Designing a nanobody against a Pseudaeromonas glutaredoxin

The surface this nanobody covers spans helices and loops of a GrxA family glutaredoxin from Pseudaeromonas. No one has measured binding here: every structure and outcome is a computed prediction.

The target sequence is: MEKVTIYGKPMCPYCDMAVSVCRQKGFEFEYIDIFAKQMSIADLHDIVGKPVRTVPQIFVGDQHIGGYTDFAAWLTEQGQA

The starting nanobody is: QVQLVESGGGLVQAGGSLRLSCTASGYISSFHLEAWYRQAPGKERELVAAILNSGNTIYADSVKGRFTISRDNTKNTVSLQMDSLKPEDTAVYYCNALPGEYEGFGADAFWGQGTQVTVSS

In silico complex, binder last:
């Protein structure tokens, strides 16, 4: 499985849950704190390639998966739930 | 206005048990996610356990097998049963709830004020 990239912020339960799933499943992942990076909504929009207003934003390799519930559903489809 | 109130914290010897409760009051529909976080002195607040509206649960590795999150929808209460407590579990424990499936840049979860758990060796 390609590297998981999680764009998130502090004090974000769904962000923390995405990280926890990656740790528990043993996935290679990177967590990017958008506040620490001083990223705006426009910066996140550019990274995703479409308008988004929420975190987390989760990628597997170059593929945009979406938020936590999208990631959980995607894992089920991959037989890794 | 929604208020989350934690209870059940206290002092306990290592190996002991505590049960934390978080009761939501005010205008409420169901939450999509409810969680417990904890913060030890000088450390960042960390996720301990979460329960989704589906009933699925997630636990931090450090508490898996020792802690159990559960929800009583009839009382709007989420609980954290903490067994086999260790001194490293000492922290302020915070209840957290999300009304929606996503968390936006300006949208905040609801948080309780915290309850102290102290585990003596």
């Amino acid at each position: 499985m390609e590297k998981v990239t999680i764009y998130g912020k502090p004090m974000c339960p769904y962000c923390d849950m995405a990280v926890s799933v990656c740790r528990q499943k043993g996935f290679e992942f990177e967590y990017i704190d958008i506040f620490a990076k001083q990223m705006s909504i426009a910066d996140l929009h550019d990274i995703v390639g479409k308008p988004v207003r929420t975190v987390p934003q989760i990628f597997v390799g170059d593929q945009h998966i979406g938020g936590y519930t999208d990631f959980a559903a995607w894992l089920t489809e991959q037989g890794q739930a | 206005q929604v208020q989350l109130v934690e209870s059940g914290g206290g002092l306990v010897q290592a190996g002991g048990s505590l049960r934390l409760s978080c009761t939501a009051s005010g205008y409420i529909s169901s939450f999509h996610l409810e969680a417990w976080y904890r913060q030890a002195p000088g450390k960042e607040r960390e996720l301990v356990a979460a329960i989704l509206n589906s009933g699925n649960t997630i636990y931090a590795d450090s508490v898996k097998g020792r802690f159990t999150i559960s929800r009583d929808n009839t009382k709007n209460t989420v609980s954290l049963q903490m067994d086999s407590l260790k001194p490293e579990d000492t922290a302020v424990y915070y209840c957290n709830a999300l009304p929606g499936e996503y968390e936006g840049f300006g949208a905040d979860a609801f948080w309780g004020q915290g309850t102290q758990v102290t585990v003596s060796s």

On the target, a loop bearing Lys9, Met11 and Cys12 leads into a helix running from Pro13 to Gln24. Nearby lie a loop from Arg53 to Val55 and helical residues including Ile34, Phe35, Tyr68 and Thr69. The nanobody is numbered sequentially along its chain, and its variable loops are CDR1, CDR2 and CDR3. Each round mutates the current lead, the best design so far.

What happens when CDR3 receives Leu98→Met and Gly104→Ser? The modelled interaction stays about the same. Neither the starting nanobody nor this variant can be placed reliably on the target, so there are no contacts to compare. The starting design remains the current lead.

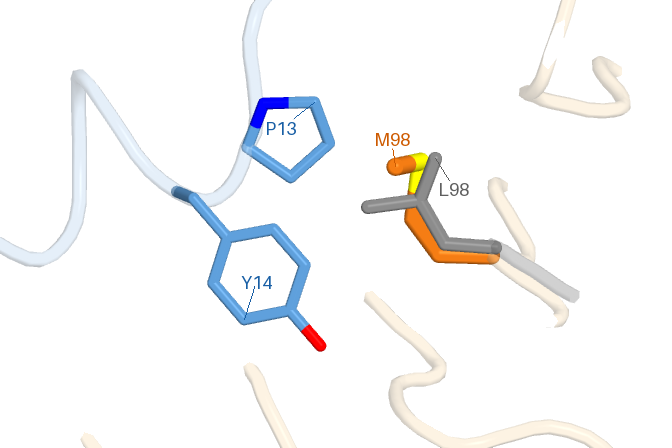
Leu98→Met is shown near target Pro13 and Tyr14, with the old side chain in gray, the new one in orange and the target's residues in blue. These views use one predicted model apiece and draw its polar contacts as dashes; the discussion ignores those that don't recur across predictions.

How do Glu103→Pro and Phe105→Ile, also in CDR3, fare? They weaken the modelled interaction and are dropped. The nanobody's position is still uncertain, so contacts cannot explain why.

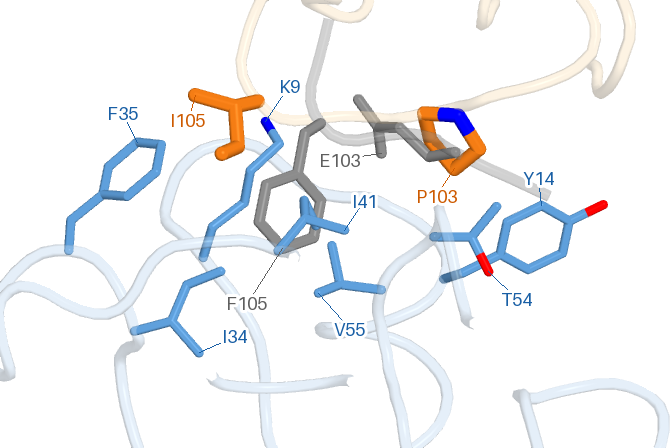
Glu103→Pro and Phe105→Ile appear with target residues including Lys9, Ile34, Phe35 and Val55.

What about Ile58→Thr in CDR2 with Glu101→Lys in CDR3? The modelled interaction gets stronger, and the nanobody now settles into a definite position. Thr58 grazes target Met17 and Ser20, while Lys101 lies at the edge of target Tyr14 and Thr69. Reversing the charge at 101 may suit the nearby target Asp70, but such light contacts explain little. Both mutations carry forward.

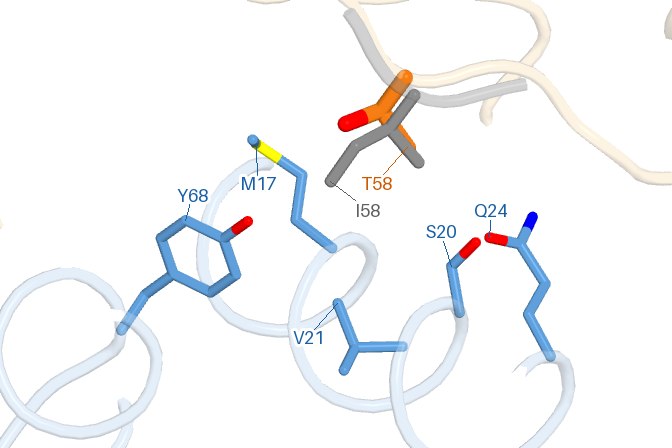
Ile58→Thr is drawn with target Met17, Ser20, Val21, Gln24 and Tyr68.

What follows from Leu98→Thr and Glu103→Leu in CDR3? The modelled interaction becomes much stronger, and this design takes over as the current lead. Thr98 rests against target Tyr14, as leucine did. Leu103 gives up glutamate's salt bridge to target Lys9, but stays against Cys12 and adds packing to its backbone hydrogen bond with Val55. That nonpolar spot plausibly prefers leucine to a charge, though the two mutations cannot be separated. Elsewhere, binder Leu47 replaces Leu52 against target Met17, and binder Asn96 meets target Pro13.

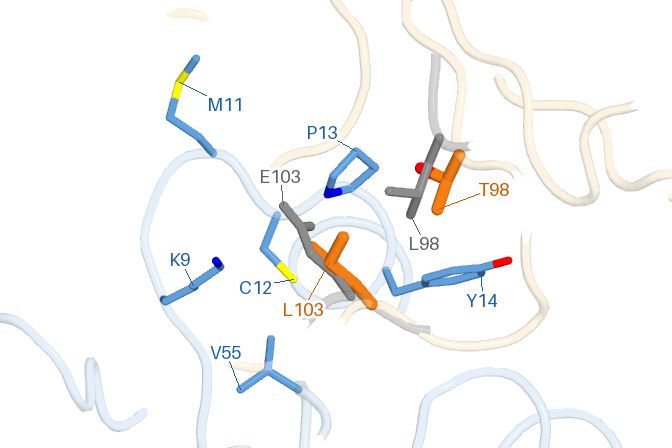
Glu103→Leu and Leu98→Thr are shown with target residues including Lys9, Cys12, Tyr14 and Val55.

How does the design respond to Leu33→Pro in CDR1 and Gly106→Thr in CDR3? Its modelled interaction is far weaker, and neither mutation is kept. Leu33 lay across target Pro13, Tyr14 and Met17, and Gly106 only brushed Lys9; the variant has no dependable placement at all. Proline may remove useful nonpolar surface and distort the backbone, although losing a flexible glycine could also matter.

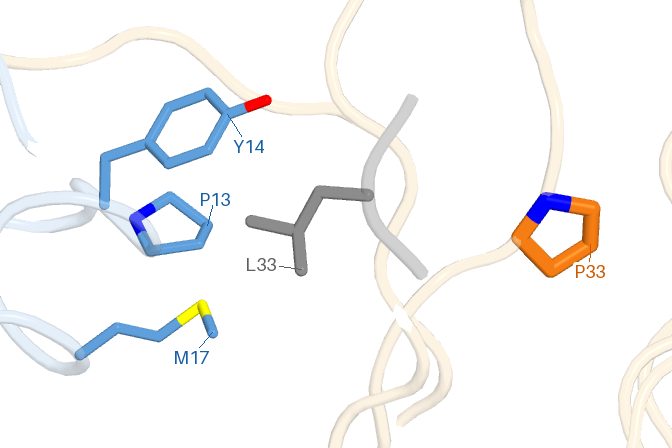
Leu33→Pro is shown by target Pro13, Tyr14 and Met17, with the variant laid onto the earlier design's pose.

Where do Lys101→Asn and Gly104→Asp take CDR3? Toward a weaker modelled interaction, so the current lead stands. Lys101 leaned on target Thr69 and made a backbone hydrogen bond to it, whereas Asn101 hardly reaches it. Asp104 forms no salt bridge despite lying near target Lys9 and Arg53. Binder Asp108 does gain one with Lys9, but binder Tyr102 loses its hold on target Asp70, and the losses seem to count for more.

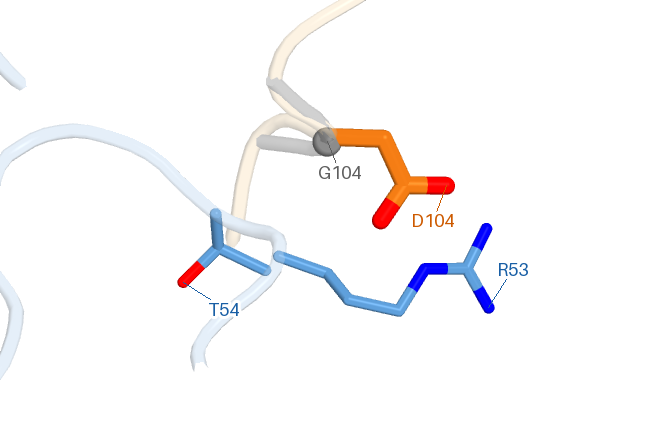
Gly104→Asp appears beside target Arg53 and Thr54.

What if Tyr59→Trp in CDR2 joins Tyr102→Met and Leu103→Thr in CDR3? The modelled interaction weakens sharply, and all three are discarded. The backbone hydrogen bond from position 59 shifts from target Gln24 to Ser20. Met102 still touches target Thr54 but loses tyrosine's hydrogen bond to Asp70, and the smaller, more polar Thr103 keeps its backbone bond to target Val55 without packing against it. A looser fit along CDR3 is one possible cause.

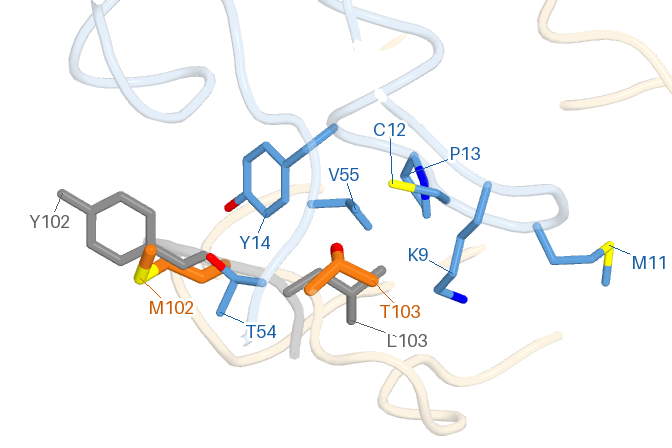
Leu103→Thr and Tyr102→Met are drawn with target residues including Cys12, Thr54 and Val55.

What comes of pairing Thr58→Phe in CDR2 with Phe105→Ile in CDR3? A stronger modelled interaction, and a new current lead. Phe58 lies against target Ser20 and Gln24, which threonine scarcely reached. Ile105 retains the backbone hydrogen bonds to target Lys9 and Arg53 and the packing against Ile34 and Phe35, while trading Ser40, Ile41 and Leu44 for Arg53 and Thr54. Binder Asp61 also gains a hydrogen bond to target Gln24, and binder Asp108 a salt bridge to Lys9. The ring at 58 may help by covering more of the helix, but the credit belongs to the pair.

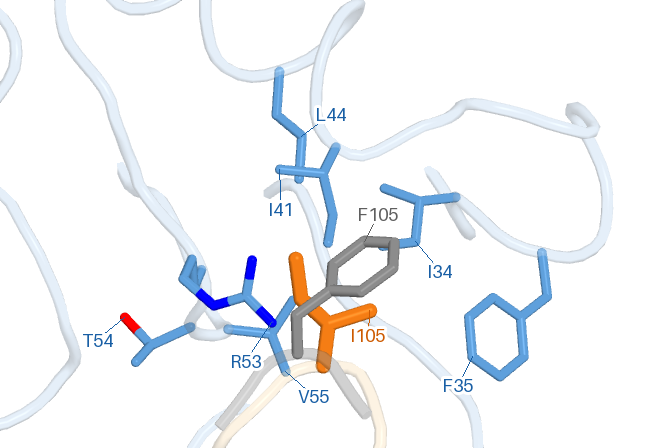
Phe105→Ile is shown among target residues including Ile34, Phe35, Arg53 and Thr54.

How do two acidic residues, Lys101→Glu and Leu103→Asp, affect CDR3? They leave the modelled interaction much weaker and are not retained. Glu101 slips back from target Thr69, and Asp103 makes no lasting contact, losing both target Cys12 and the backbone bond to Val55. Burying a charge is costly, which would fit the earlier gains when glutamates left these same positions.

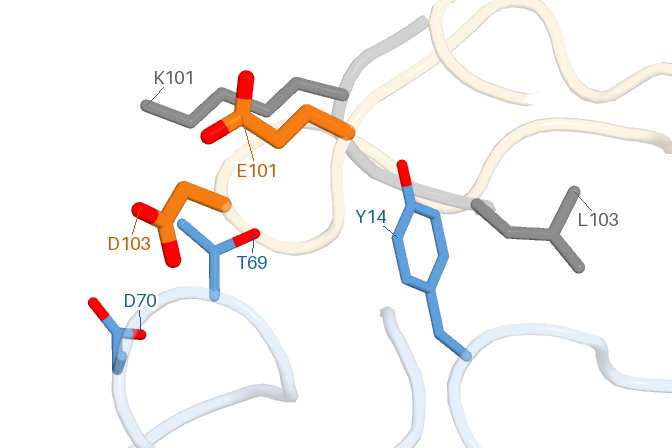
Leu103→Asp and Lys101→Glu appear with target Tyr14, Thr69 and Asp70, with the old binder laid onto the new pose.

What is the effect of Leu52→Phe in CDR2 with Tyr102→Gly in CDR3? The modelled interaction is essentially unchanged, so the current lead stays. Phe52 reaches target Met17 and Tyr68 more fully than leucine did, while Gly102 gives up packing against target Thr54 and Gly67 and the hydrogen bond to Asp70. Gains and losses may cancel, or neither may matter much.

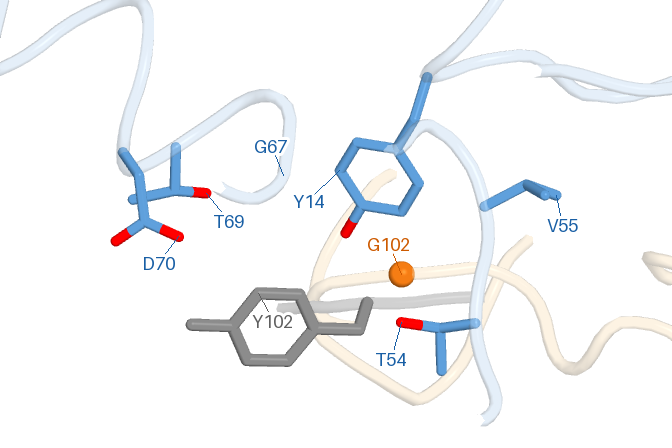
Tyr102→Gly is drawn with target residues including Thr54, Gly67 and Asp70.

And Gly106→Tyr with Ala107→Gly, further along CDR3? The modelled interaction holds roughly steady, and the pair is left behind. Tyr106 finds new nonpolar contacts with target Phe35 and Ile41, and Gly107 keeps the backbone hydrogen bond to target Lys9. Binder Asp108, however, loses its salt bridge to that lysine, perhaps offsetting the added packing.

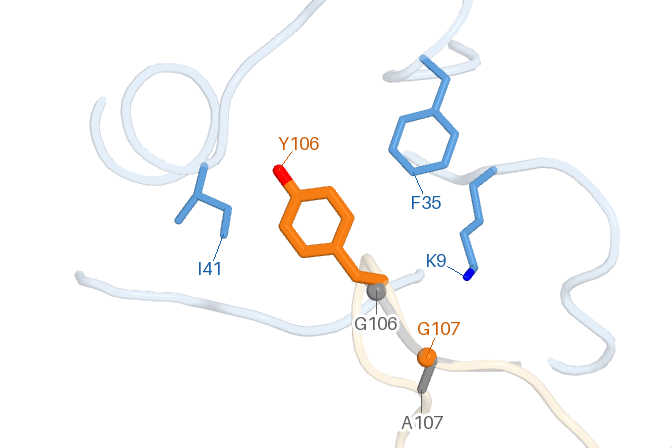
Gly106→Tyr and Ala107→Gly are shown with target Lys9, Phe35 and Ile41.

What do Leu33→Ile in CDR1 and Asn96→Glu in CDR3 do? The modelled interaction gets far weaker, and both are rejected. Isoleucine, which branches closer to the backbone, keeps target Tyr14 and Met17 but misses Pro13. Glu96 still touches that proline, though it brings a charge beside a nonpolar ring. Hydrogen bonds to target Gln24 and Asp70 vanish too, suggesting that the disturbance spreads across the interface.

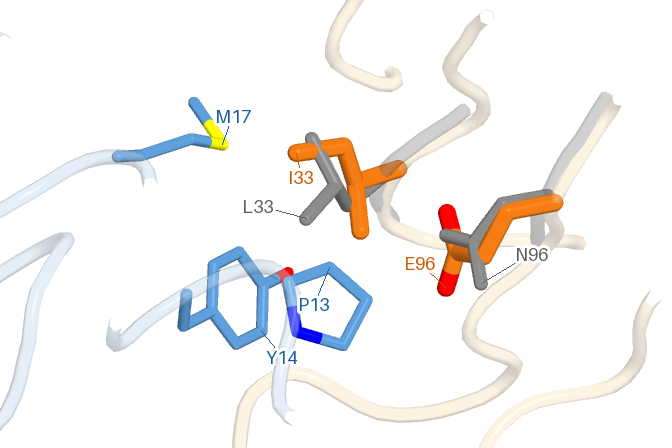
Leu33→Ile and Asn96→Glu appear with target Pro13, Tyr14 and Met17.

How does CDR3 take Ile105→Pro and Gly106→Val? With a large weakening of the modelled interaction, leaving the current lead in place. Val106 only skims target Lys9, as glycine did, but Pro105 retains none of isoleucine's steady contacts. Proline has no backbone NH to donate and restricts the loop's shape, which could explain losing the hydrogen bonds to target Lys9 and Arg53 along with the packing.

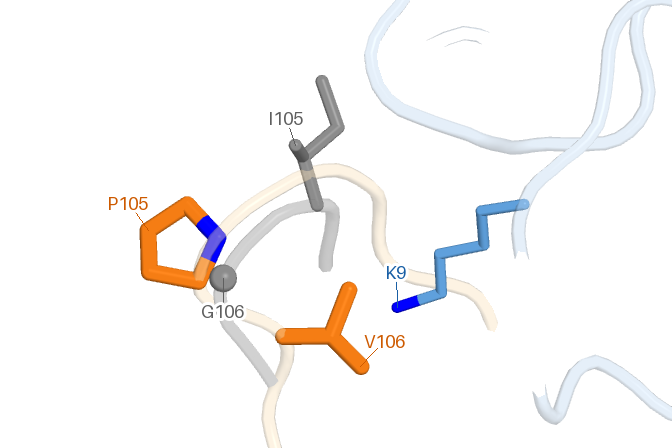
Ile105→Pro and Gly106→Val are shown near target Lys9, with the old binder laid onto the new pose.

What results when His32→Asn in CDR1 accompanies Tyr102→Gly and Gly104→Pro in CDR3? The modelled interaction strengthens, and all three enter the current lead. Asn32 preserves histidine's hydrogen bond to target Tyr14. Gly102 sheds tyrosine's contacts with target Gly67 and Asp70, and Pro104 stays at the fringe of Lys9, Arg53 and Thr54. Binder Leu103 gains contact with target Lys9, while binder Lys101 eases off target Thr69. These contacts do not explain the gain; proline might stiffen the loop in a useful shape.

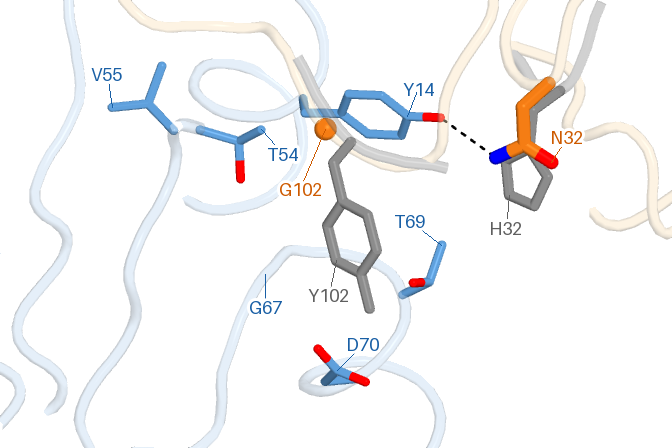
Tyr102→Gly and His32→Asn are drawn with target residues including Tyr14, Thr54 and Asp70.

Which way do Leu33→Met in CDR1 and Lys101→Trp in CDR3 move things? The modelled interaction gets weaker, so neither carries forward. Met33 covers target Pro13, Tyr14 and Met17 as leucine did, and Trp101 presses on target Thr69 more than lysine did. Yet binder Asn32 loses its hydrogen bond to Tyr14, possibly because the new side chains alter the fit around that ring.

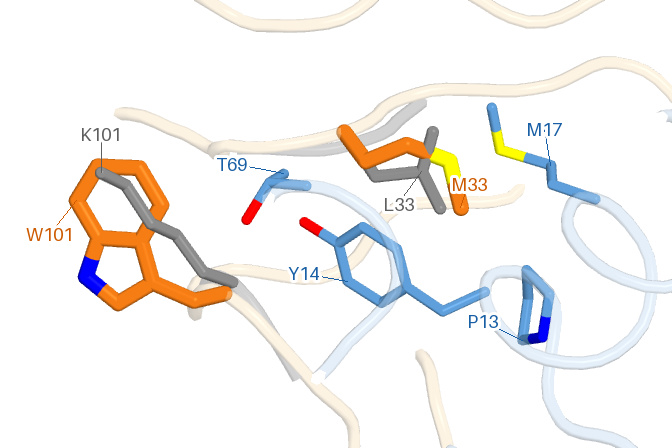
Leu33→Met and Lys101→Trp appear with target Pro13, Tyr14, Met17 and Thr69.

What happens with Leu52→Met in CDR2 and Ala109→Met in CDR3? The modelled interaction weakens greatly, and the pair is set aside. Met52 makes firmer contact with target Tyr68, and Met109 sits on target Pro13, as alanine did. Meanwhile binder Phe58 leaves target Val21 and Gln24 for Met17, which binder Ala50 no longer packs against. The longer side chains may nudge the nanobody out of position along the helix.

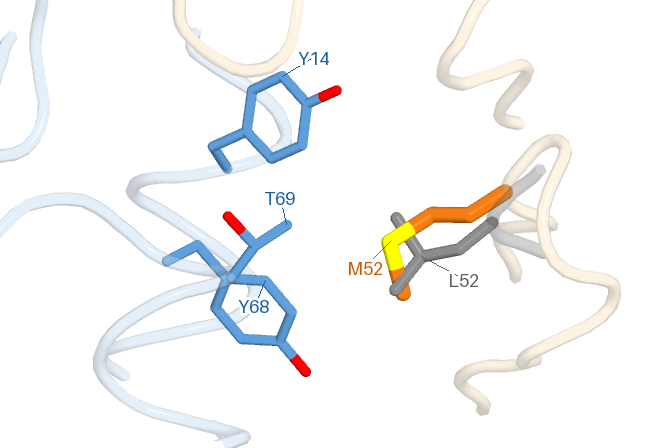
Leu52→Met is shown with target Tyr14, Tyr68 and Thr69.

The best design overall carries His32→Asn, Ile58→Phe, Leu98→Thr, Glu101→Lys, Tyr102→Gly, Glu103→Leu, Gly104→Pro and Phe105→Ile. Its modelled interaction is far stronger than the starting design's, and its interface is predicted with confidence.

Its sequence is: QVQLVESGGGLVQAGGSLRLSCTASGYISSFNLEAWYRQAPGKERELVAAILNSGNTFYADSVKGRFTISRDNTKNTVSLQMDSLKPEDTAVYYCNATPGKGLPIGADAFWGQGTQVTVSS

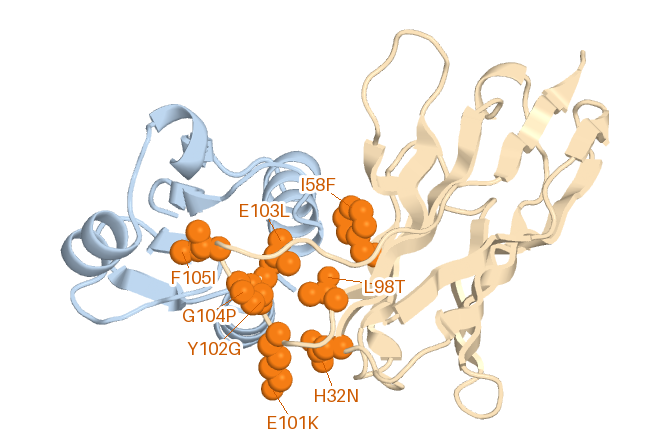
The whole final complex shows the target in pale blue and the binder in pale orange, with side chains that differ from the start as orange spheres.

So what does this target want from a binder? Along its Pro13 to Gln24 helix, the predictions favor close, largely nonpolar cover: leucine at binder position 33 over target Pro13, Tyr14 and Met17, and phenylalanine at 58 over target Ser20, Val21 and Gln24. Compact, uncharged binder residues at 50, 96, 98 and 109 fill in around them. Binder Asn32, Tyr37 and Asp61 add hydrogen bonds to target Tyr14, Asp16 and Gln24, respectively.

Across the target's loops, the predictions favor aliphatic side chains at binder positions 103 and 105, with backbones that pair with target Val55 and Arg53. Target Lys9 is held by backbone hydrogen bonds from binder Ile105 and Ala107 and a salt bridge from Asp108. The predictions disfavor designs with acidic residues at binder positions 96, 101 and 103, proline at 33 or 105, other replacements tried for Leu33, or methionines at 52 and 109. Because the mutations come in groups, these preferences are inferences, but they suggest that extra contact is worth little when it disturbs the packing and hydrogen bonds already in place.